Scientist: The target is 4a-hydroxytetrahydrobiopterin dehydratase: MFVRFIVLLLVSFNQGFAKTCKLSEAELSQALPHLEAAGWALTETGDAIERIFTFSDSNEAFGFMTRCALKAESINHHPKWSNVYNRVAVTLTTHDVGGLSNLDLNMAVFMVELAG

The starting antibody Fv, with heavy (HC) and light (LC) chains each numbered sequentially, is: VH: DVQLQESGPSLVKPSQTLSLTCSVTGDEEALYYLSWIRKFPGNRLEYMGYVDLTGDTYYNPSLKSRISITRDTSKNQYYLDLNSVTTEDTATYYCANSGRTYWGQGTLVTVSA VL: DIVLTQSPATLSVTPGNSVSLSCRASQSVGFRLHWYQQKSHESPRLLIKYANRRASGIPSRFRGRGRGTRFRLSINSVETEDFGMYFCQQTRGPHRTFGGGTKLEIK

Computed backbone of the complex, before any changes:
């Protein structure tokens, strides 16, 4: 179960979602099967995750982006993304730590739950 | 699905520039990165480099002074230029997507006088 | 450079038997090792990603294991369509390298 596993992993870091913590290789290895089951993949660079979300129309895609933008502002962590019609291509990474962090996983869970 | 097709000359003379094109059709929005890989006689594979959505590149250090990988987003085409070739650059050249789940059929390029 | 050493170079097997192919890395690549199959006159085909995850459409008789510097690809009950070349590739750093390959041939 993607959401429950990722949330438990975030809690096991003994840290709040607001503090930035880079995932170790072991933590990433544990999370990656769950992320893939939810449609995410590691990028070719190996330091980010990416997913394309597809919606019924551009209004739904824009609504998704608007709600994600509110979440991104609330945790001060913003995706790299683009939208063409009904598709939103998302890349999540934390450049300050040179890879993936708890904030990327937080956003990934939110986006998966929102797309639903 | 995405389809990749390499094209270009099959014969290039030493010291010239080898130029290849990778044409992408189908659900091309899934391509974040496009890589070039070559296979030498004797079945050795070499990763040559990639270009990403923004035009940023990575090049194999052994090719760094001779290689250029570019893209034309309006044509869904990706280009490989390899300068100053020698007979040791004879190989089958492939393009492949990020994740390497889609590969072109490959094109054999022979470098000979 | 991270050097990948595959062994054996050639492996002869009777269809129906099982085999195991080895890939060793000169330094740790963590879980970032992938396996490809290439048959004559075909492009490479991704079999296993991230040490032990089968790519989409890959039969369950293919199984990867390992981490760090030692990896294996197992093929249970080899079928006639499985003969060909097998390569490992590491993606720990941007300079991705391939192993020299193992040829799987009919005994």

Colleague: All structures and outcomes here are computed predictions, not assay measurements.

Scientist: Does HC Y32D/HC R100S/LC R96T give better affinity than the starting design?

Colleague: No, poorer predicted affinity. The swaps put an acid in CDR-H1 and remove positive charges from CDR-H3 and CDR-L3. Neither design has a reliable pose, so contacts can't explain the drop.

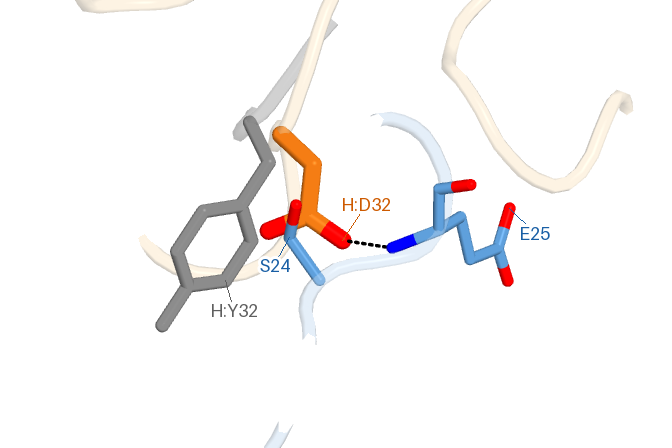
HC Y32D near target Ser24 and Glu25, with the old binder laid onto the new pose; old side chains are gray, new ones orange and target residues blue. In every panel, a dashed line is a polar contact in that particular model; only those that persist from model to model count as bonds in the text.

Scientist: What happens to binding with HC G99N/LC K49R?

Colleague: Predicted binding decreases. CDR-H3 loses a flexible glycine, while the LC framework swap keeps its positive charge. The placement is still too uncertain to give a cause.

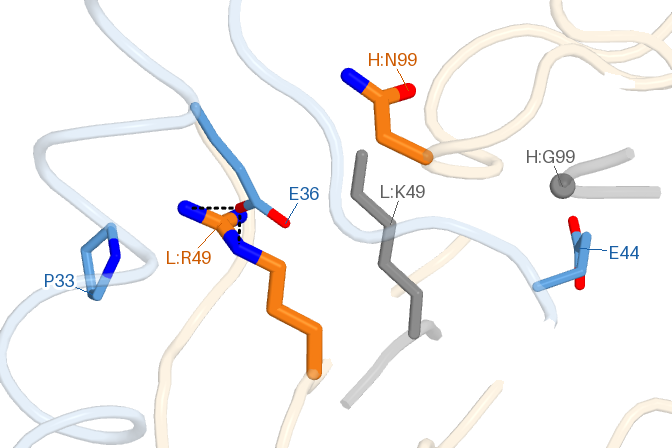
HC G99N/LC K49R with target Pro33, Glu36 and Glu44.

Scientist: Would HC D27Y/LC F31I bind any differently?

Colleague: Yes, more weakly in the prediction. CDR-H1 trades an acid for an aromatic ring, and CDR-L1 trades a ring for a branched side chain. Neither can be assigned a target partner.

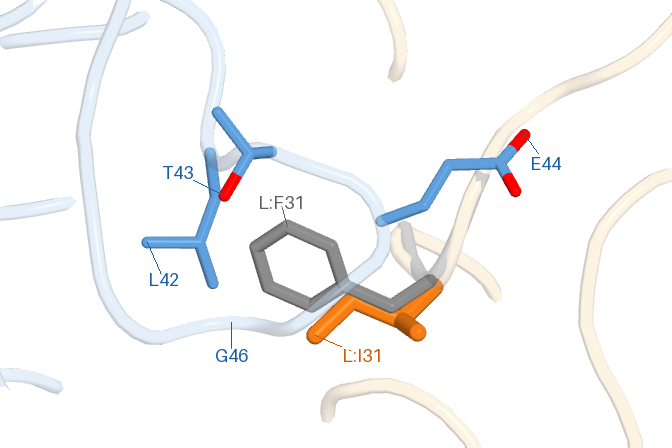
LC F31I near target Leu42, Thr43, Glu44 and Gly46, with the old binder laid onto the new pose.

Scientist: Is binding lost with HC Y32Q/HC G99N/LC R53F?

Colleague: Yes, predicted binding declines. Both HC positions become amides, and CDR-L2 exchanges a charge for a hydrophobic ring. G99N has now been in two losing rounds, but never alone, and there is no trustworthy pose to interpret.

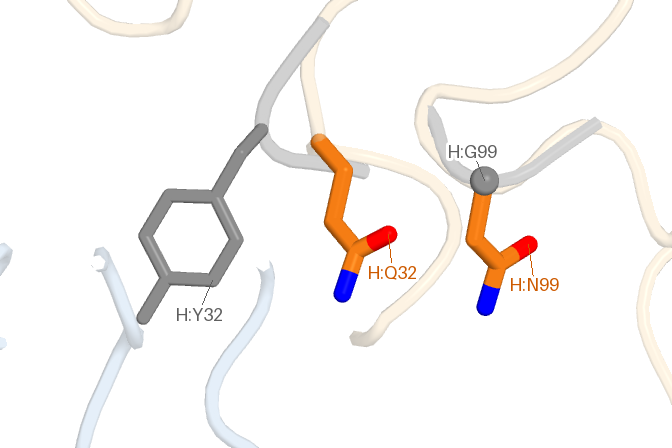
HC Y32Q/HC G99N, with the old binder laid onto the new pose and no target residue close enough to draw.

Scientist: Does HC Y33W/LC F31S improve affinity?

Colleague: No, the modelled affinity is poorer. CDR-H1 gets a larger ring and CDR-L1 loses one, but how the binder docks remains unresolved.

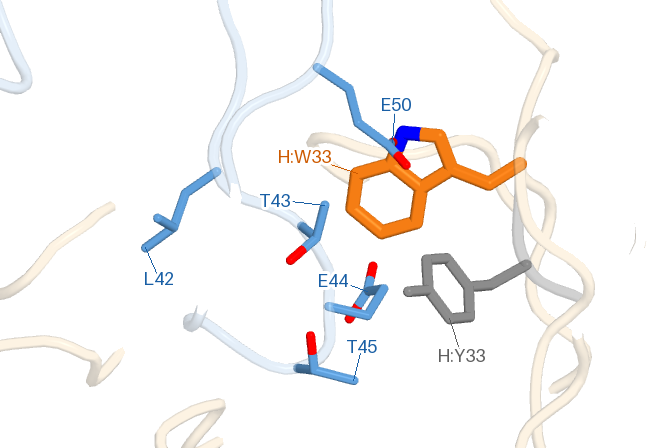
HC Y33W with target Leu42, Thr43, Glu44, Thr45 and Glu50.

Scientist: If HC D27Y/LC R32H goes in, what happens to binding?

Colleague: It is predicted to decrease. The CDR-H1 tyrosine returns, and a CDR-L1 arginine becomes a shorter, mostly neutral histidine. Again there are no dependable contacts to compare, and the starting design remains the current lead.

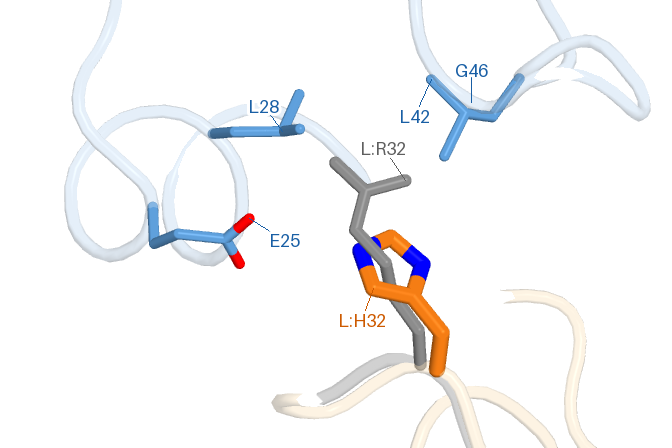
LC R32H with target Glu25, Leu28, Leu42 and Gly46.

Scientist: Would HC E29D/HC T54F bind any differently from the current lead?

Colleague: Yes, it is predicted to bind more strongly, and a credible pose appears. In CDR-H1, Asp29 rests against target Arg87 and forms a salt bridge with it. In CDR-H2, Phe54 lies on target Lys80, Trp81 and Ser82, along a strand. A shorter acid may position its charge better, and a ring offers more packing surface than threonine, though the credit can't be divided. Both swaps carry forward.

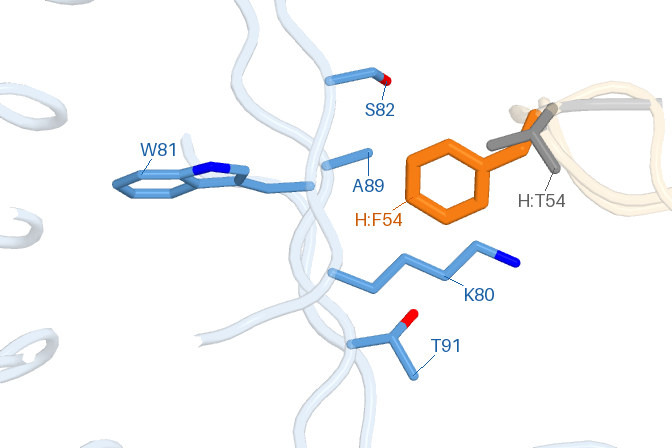
HC T54F with target Lys80, Trp81, Ser82, Ala89 and Thr91, with the old binder laid onto the new pose.

Scientist: Is binding lost with HC D29A/HC L53F?

Colleague: Yes, predicted binding falls sharply and the pose becomes uncertain. Alanine can't keep the salt bridge from HC Asp29 to target Arg87. The other swap replaces HC Leu53, which sat against target Ala89 from CDR-H2. Either could be responsible.

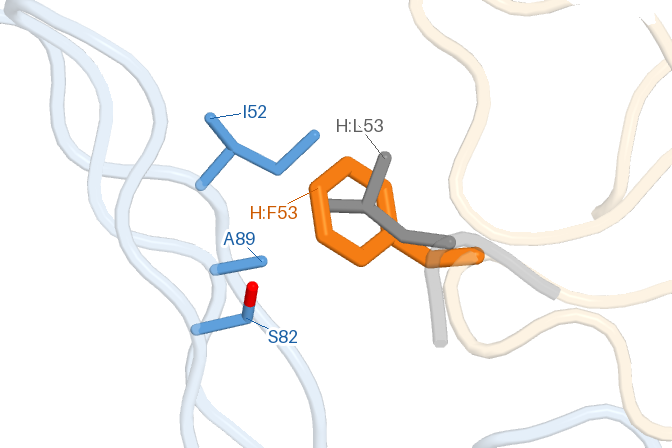
HC L53F with target Ile52, Ser82 and Ala89.

Scientist: Does HC Y32N/HC L53F/LC R32K give better affinity than the current lead?

Colleague: No, far poorer predicted affinity, with no settled pose. In the current lead, HC Tyr32 contacts target Ile52 and HC Leu53 contacts target Ala89. LC Arg32 makes a salt bridge to target Glu25 and a hydrogen bond to the target's Gly46 backbone. Lysine keeps the charge but may not bridge both sites. L53F is shared with the previous round, which makes it a suspect without isolating it.

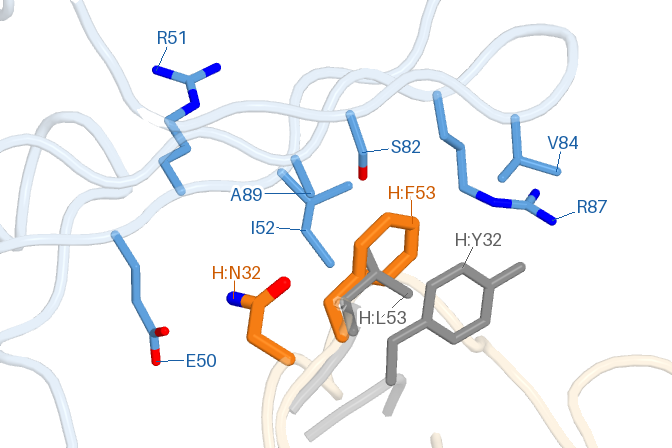
HC Y32N/HC L53F near target Glu50, Ile52, Arg87 and Ala89, with the variant laid onto the earlier pose.

Scientist: What does HC Y32W/LC R53E do to binding?

Colleague: Predicted binding decreases steeply, and the docking is again unreliable. LC Arg53 lay against target Pro33 and paired with target Glu36 on a helix, so reversing its charge plausibly turns attraction into repulsion. Tryptophan may also fit poorly where HC Tyr32 met target Ile52.

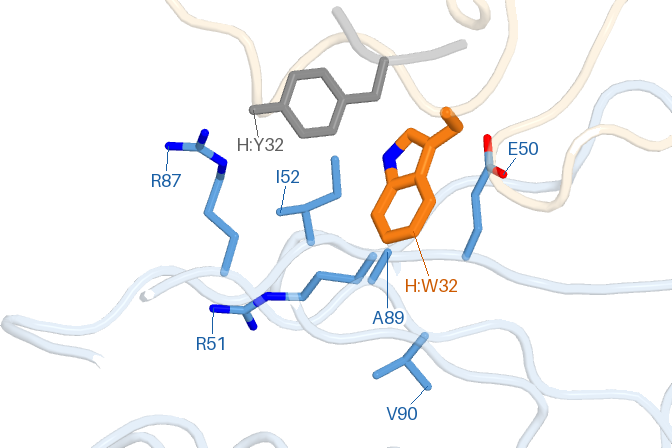
HC Y32W near target Glu50, Ile52, Arg87 and Ala89, with the variant laid onto the earlier pose.

Scientist: Would HC Y32P/HC L53Y/HC G99S change how well it binds?

Colleague: No, predicted binding is essentially the same. HC Pro32 contacts target Glu50, where tyrosine met target Ile52. HC Tyr53 keeps leucine's contact with target Ala89 and adds Ile52, so a ring can fit here, and bulk alone is unlikely to explain the L53F rounds. HC Ser99 loses glycine's faint contact with target Glu44, while HC Ser35 gains a hydrogen bond to that acid. The changes may offset one another, and none is kept.

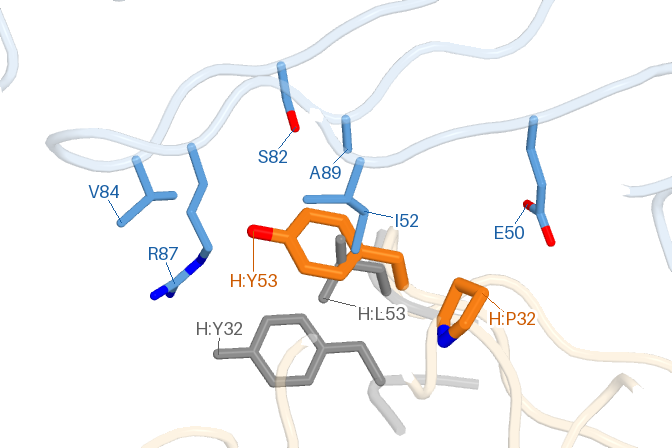
HC Y32P/HC L53Y near target Glu50, Ile52 and Ala89, with the old binder laid onto the new pose.

Scientist: Is binding lost with HC L53Y/HC G99S/LC G30S?

Colleague: No, the prediction is a gain. HC Tyr53 again spans target Ile52 and Ala89, and HC Ser99 has no lasting contact. In CDR-L1, Gly30 only grazed target Glu25, whereas Ser30 nestles against it and forms a hydrogen bond, as suits a hydroxyl beside a carboxylate. That may be what separates this round from the previous one, but HC position 32 differs too. All three swaps enter the current lead.

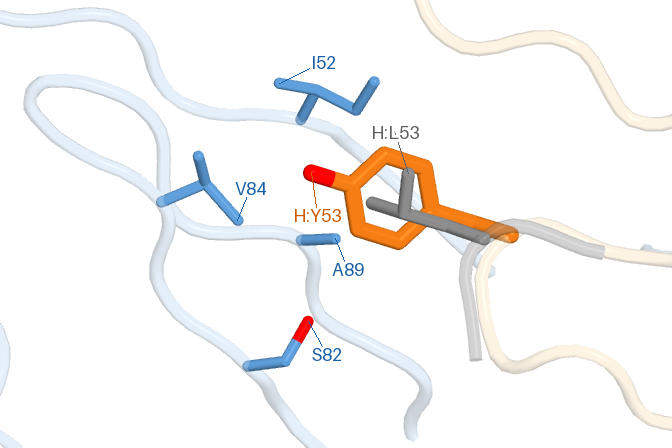
HC L53Y with target Ile52, Ser82, Val84 and Ala89.

Scientist: Does HC L31M/HC Y50K raise affinity?

Colleague: No, predicted affinity is much poorer, and the pose no longer holds. HC Leu31 had no consistent target contact, while HC Tyr50 in CDR-H2 lay against the target's loop at Glu44 and Thr45. Lysine might seem suited to that acid, but it gives up a broad, flat packing surface. That loss is the likelier cause, though methionine isn't cleared.

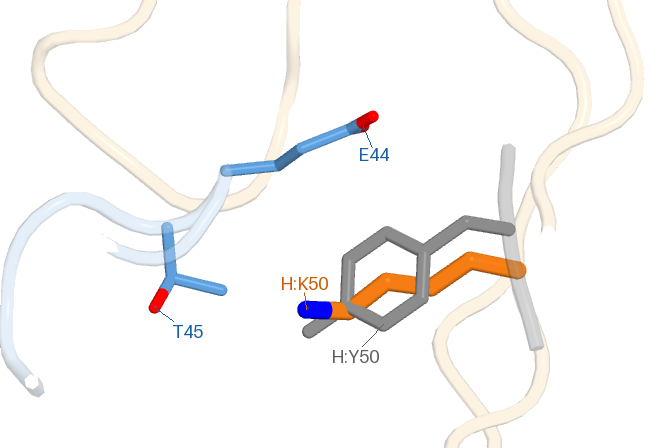
HC Y50K with target Glu44 and Thr45.

Scientist: With HC Y32P/HC Y33A, what happens to binding?

Colleague: Predicted binding increases. In the current lead, HC Tyr32 has no stable contact and HC Tyr33 leans on target Glu50. Pro32 now takes over Glu50, and Ala33 just brushes target Glu44. HC Ser35 and the framework's HC Tyr47 both gain hydrogen bonds to Glu44. Removing the rings may let that acid settle among the hydroxyls, and proline may stiffen CDR-H1. The Ser35 bond also appeared in the earlier round containing Y32P. Both swaps are kept.

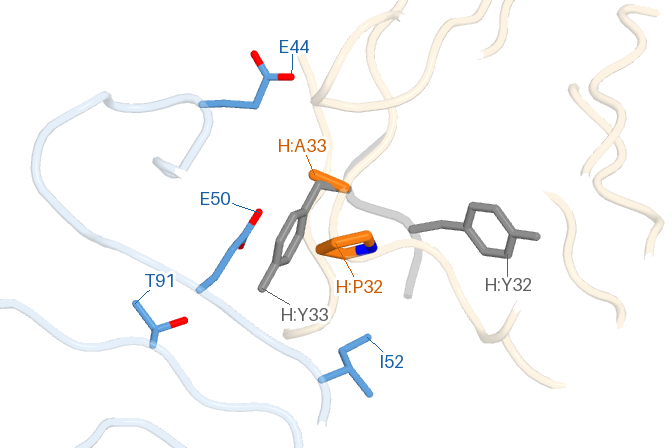
HC Y32P/HC Y33A with target Glu44, Glu50, Ile52 and Thr91.

Scientist: Would LC G93E/LC P94L bind any differently?

Colleague: No, essentially no differently in the prediction. In CDR-L3, position 93 holds no target contact as either residue. LC Leu94 reaches target Thr45, which proline did not, but LC Arg96 stops packing against target Glu44. That may be an even trade, and the current lead stays.

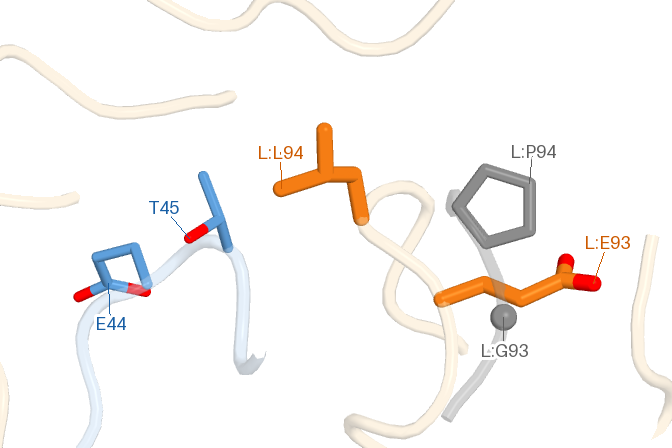
LC G93E/LC P94L with target Glu44 and Thr45.

Scientist: Is binding lost with HC L34I/HC T101G/LC T91S?

Colleague: No, it's predicted to be preserved. These positions, in CDR-H1, CDR-H3 and CDR-L3, make no sustained target contact before or after. Target Glu44 does lose its hydrogen bond from HC Ser35 and its salt bridge with HC Arg100, so the contacts don't explain the tie. The swaps aren't kept.

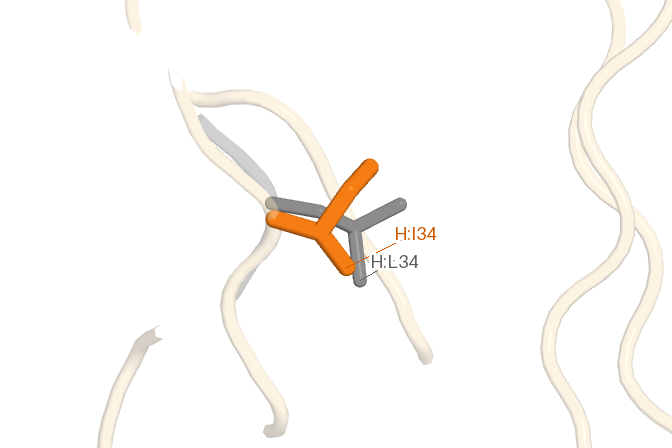
HC L34I, with no target residue close enough to draw.

Scientist: Which design comes out best overall?

Colleague: The one carrying HC E29D/Y32P/Y33A/L53Y/T54F/G99S and LC G30S. It has a confidently modelled interface and is predicted to bind far better than the start: VH: DVQLQESGPSLVKPSQTLSLTCSVTGDEDALPALSWIRKFPGNRLEYMGYVDYFGDTYYNPSLKSRISITRDTSKNQYYLDLNSVTTEDTATYYCANSSRTYWGQGTLVTVSA VL: DIVLTQSPATLSVTPGNSVSLSCRASQSVSFRLHWYQQKSHESPRLLIKYANRRASGIPSRFRGRGRGTRFRLSINSVETEDFGMYFCQQTRGPHRTFGGGTKLEIK

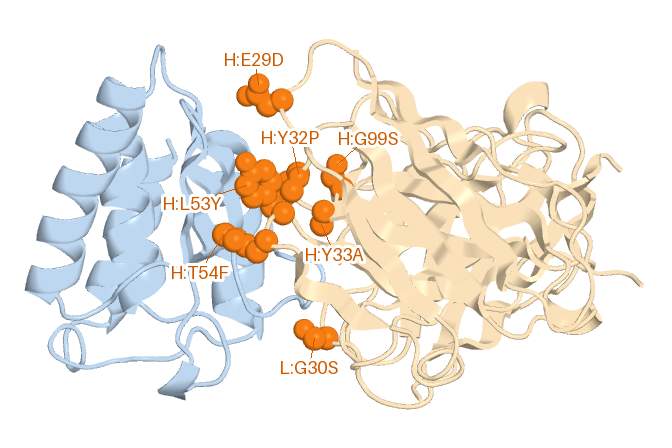
The whole final complex, with the target pale blue, the binder pale orange and side chains that differ from the start as orange spheres.

Scientist: So what does this target want from a binder?

Colleague: The predictions favor positive charges and hydroxyls at its acids, with aromatic rings on the surfaces nearby. On the target's helix, Glu25 pairs with LC Arg32, takes a hydrogen bond from LC Ser30 and touches LC Arg92, while Glu36 pairs with LC Lys49 and Arg53. LC Phe31 covers target Leu28 and Ser29, and LC Tyr50 covers target Leu32 and Leu42.

In the target's loop, Glu44 forms salt bridges with HC Arg100 and LC Arg96, accepts hydrogen bonds from HC Ser35 and Tyr47, and rests against HC Tyr50. Small residues at HC 32 and 33 seem to suit that arrangement, with Pro32 on target Glu50.

On the target's strands, the predictions favor HC Tyr53 over Ile52 and Ala89, and HC Phe54 across Lys80, Trp81, Ser82 and Ala89. HC Asp56 supplies the countercharge for target Lys80. HC Asp29 is retained, although its early bridge to target Arg87 is absent from the final interface.

The swaps to be wary of are an acid at LC 53, lysine at HC 50, phenylalanine at HC 53, and replacing LC Arg32 or Phe31. Each appears only in combinations predicted to bind worse, so none is individually proven to be the cause.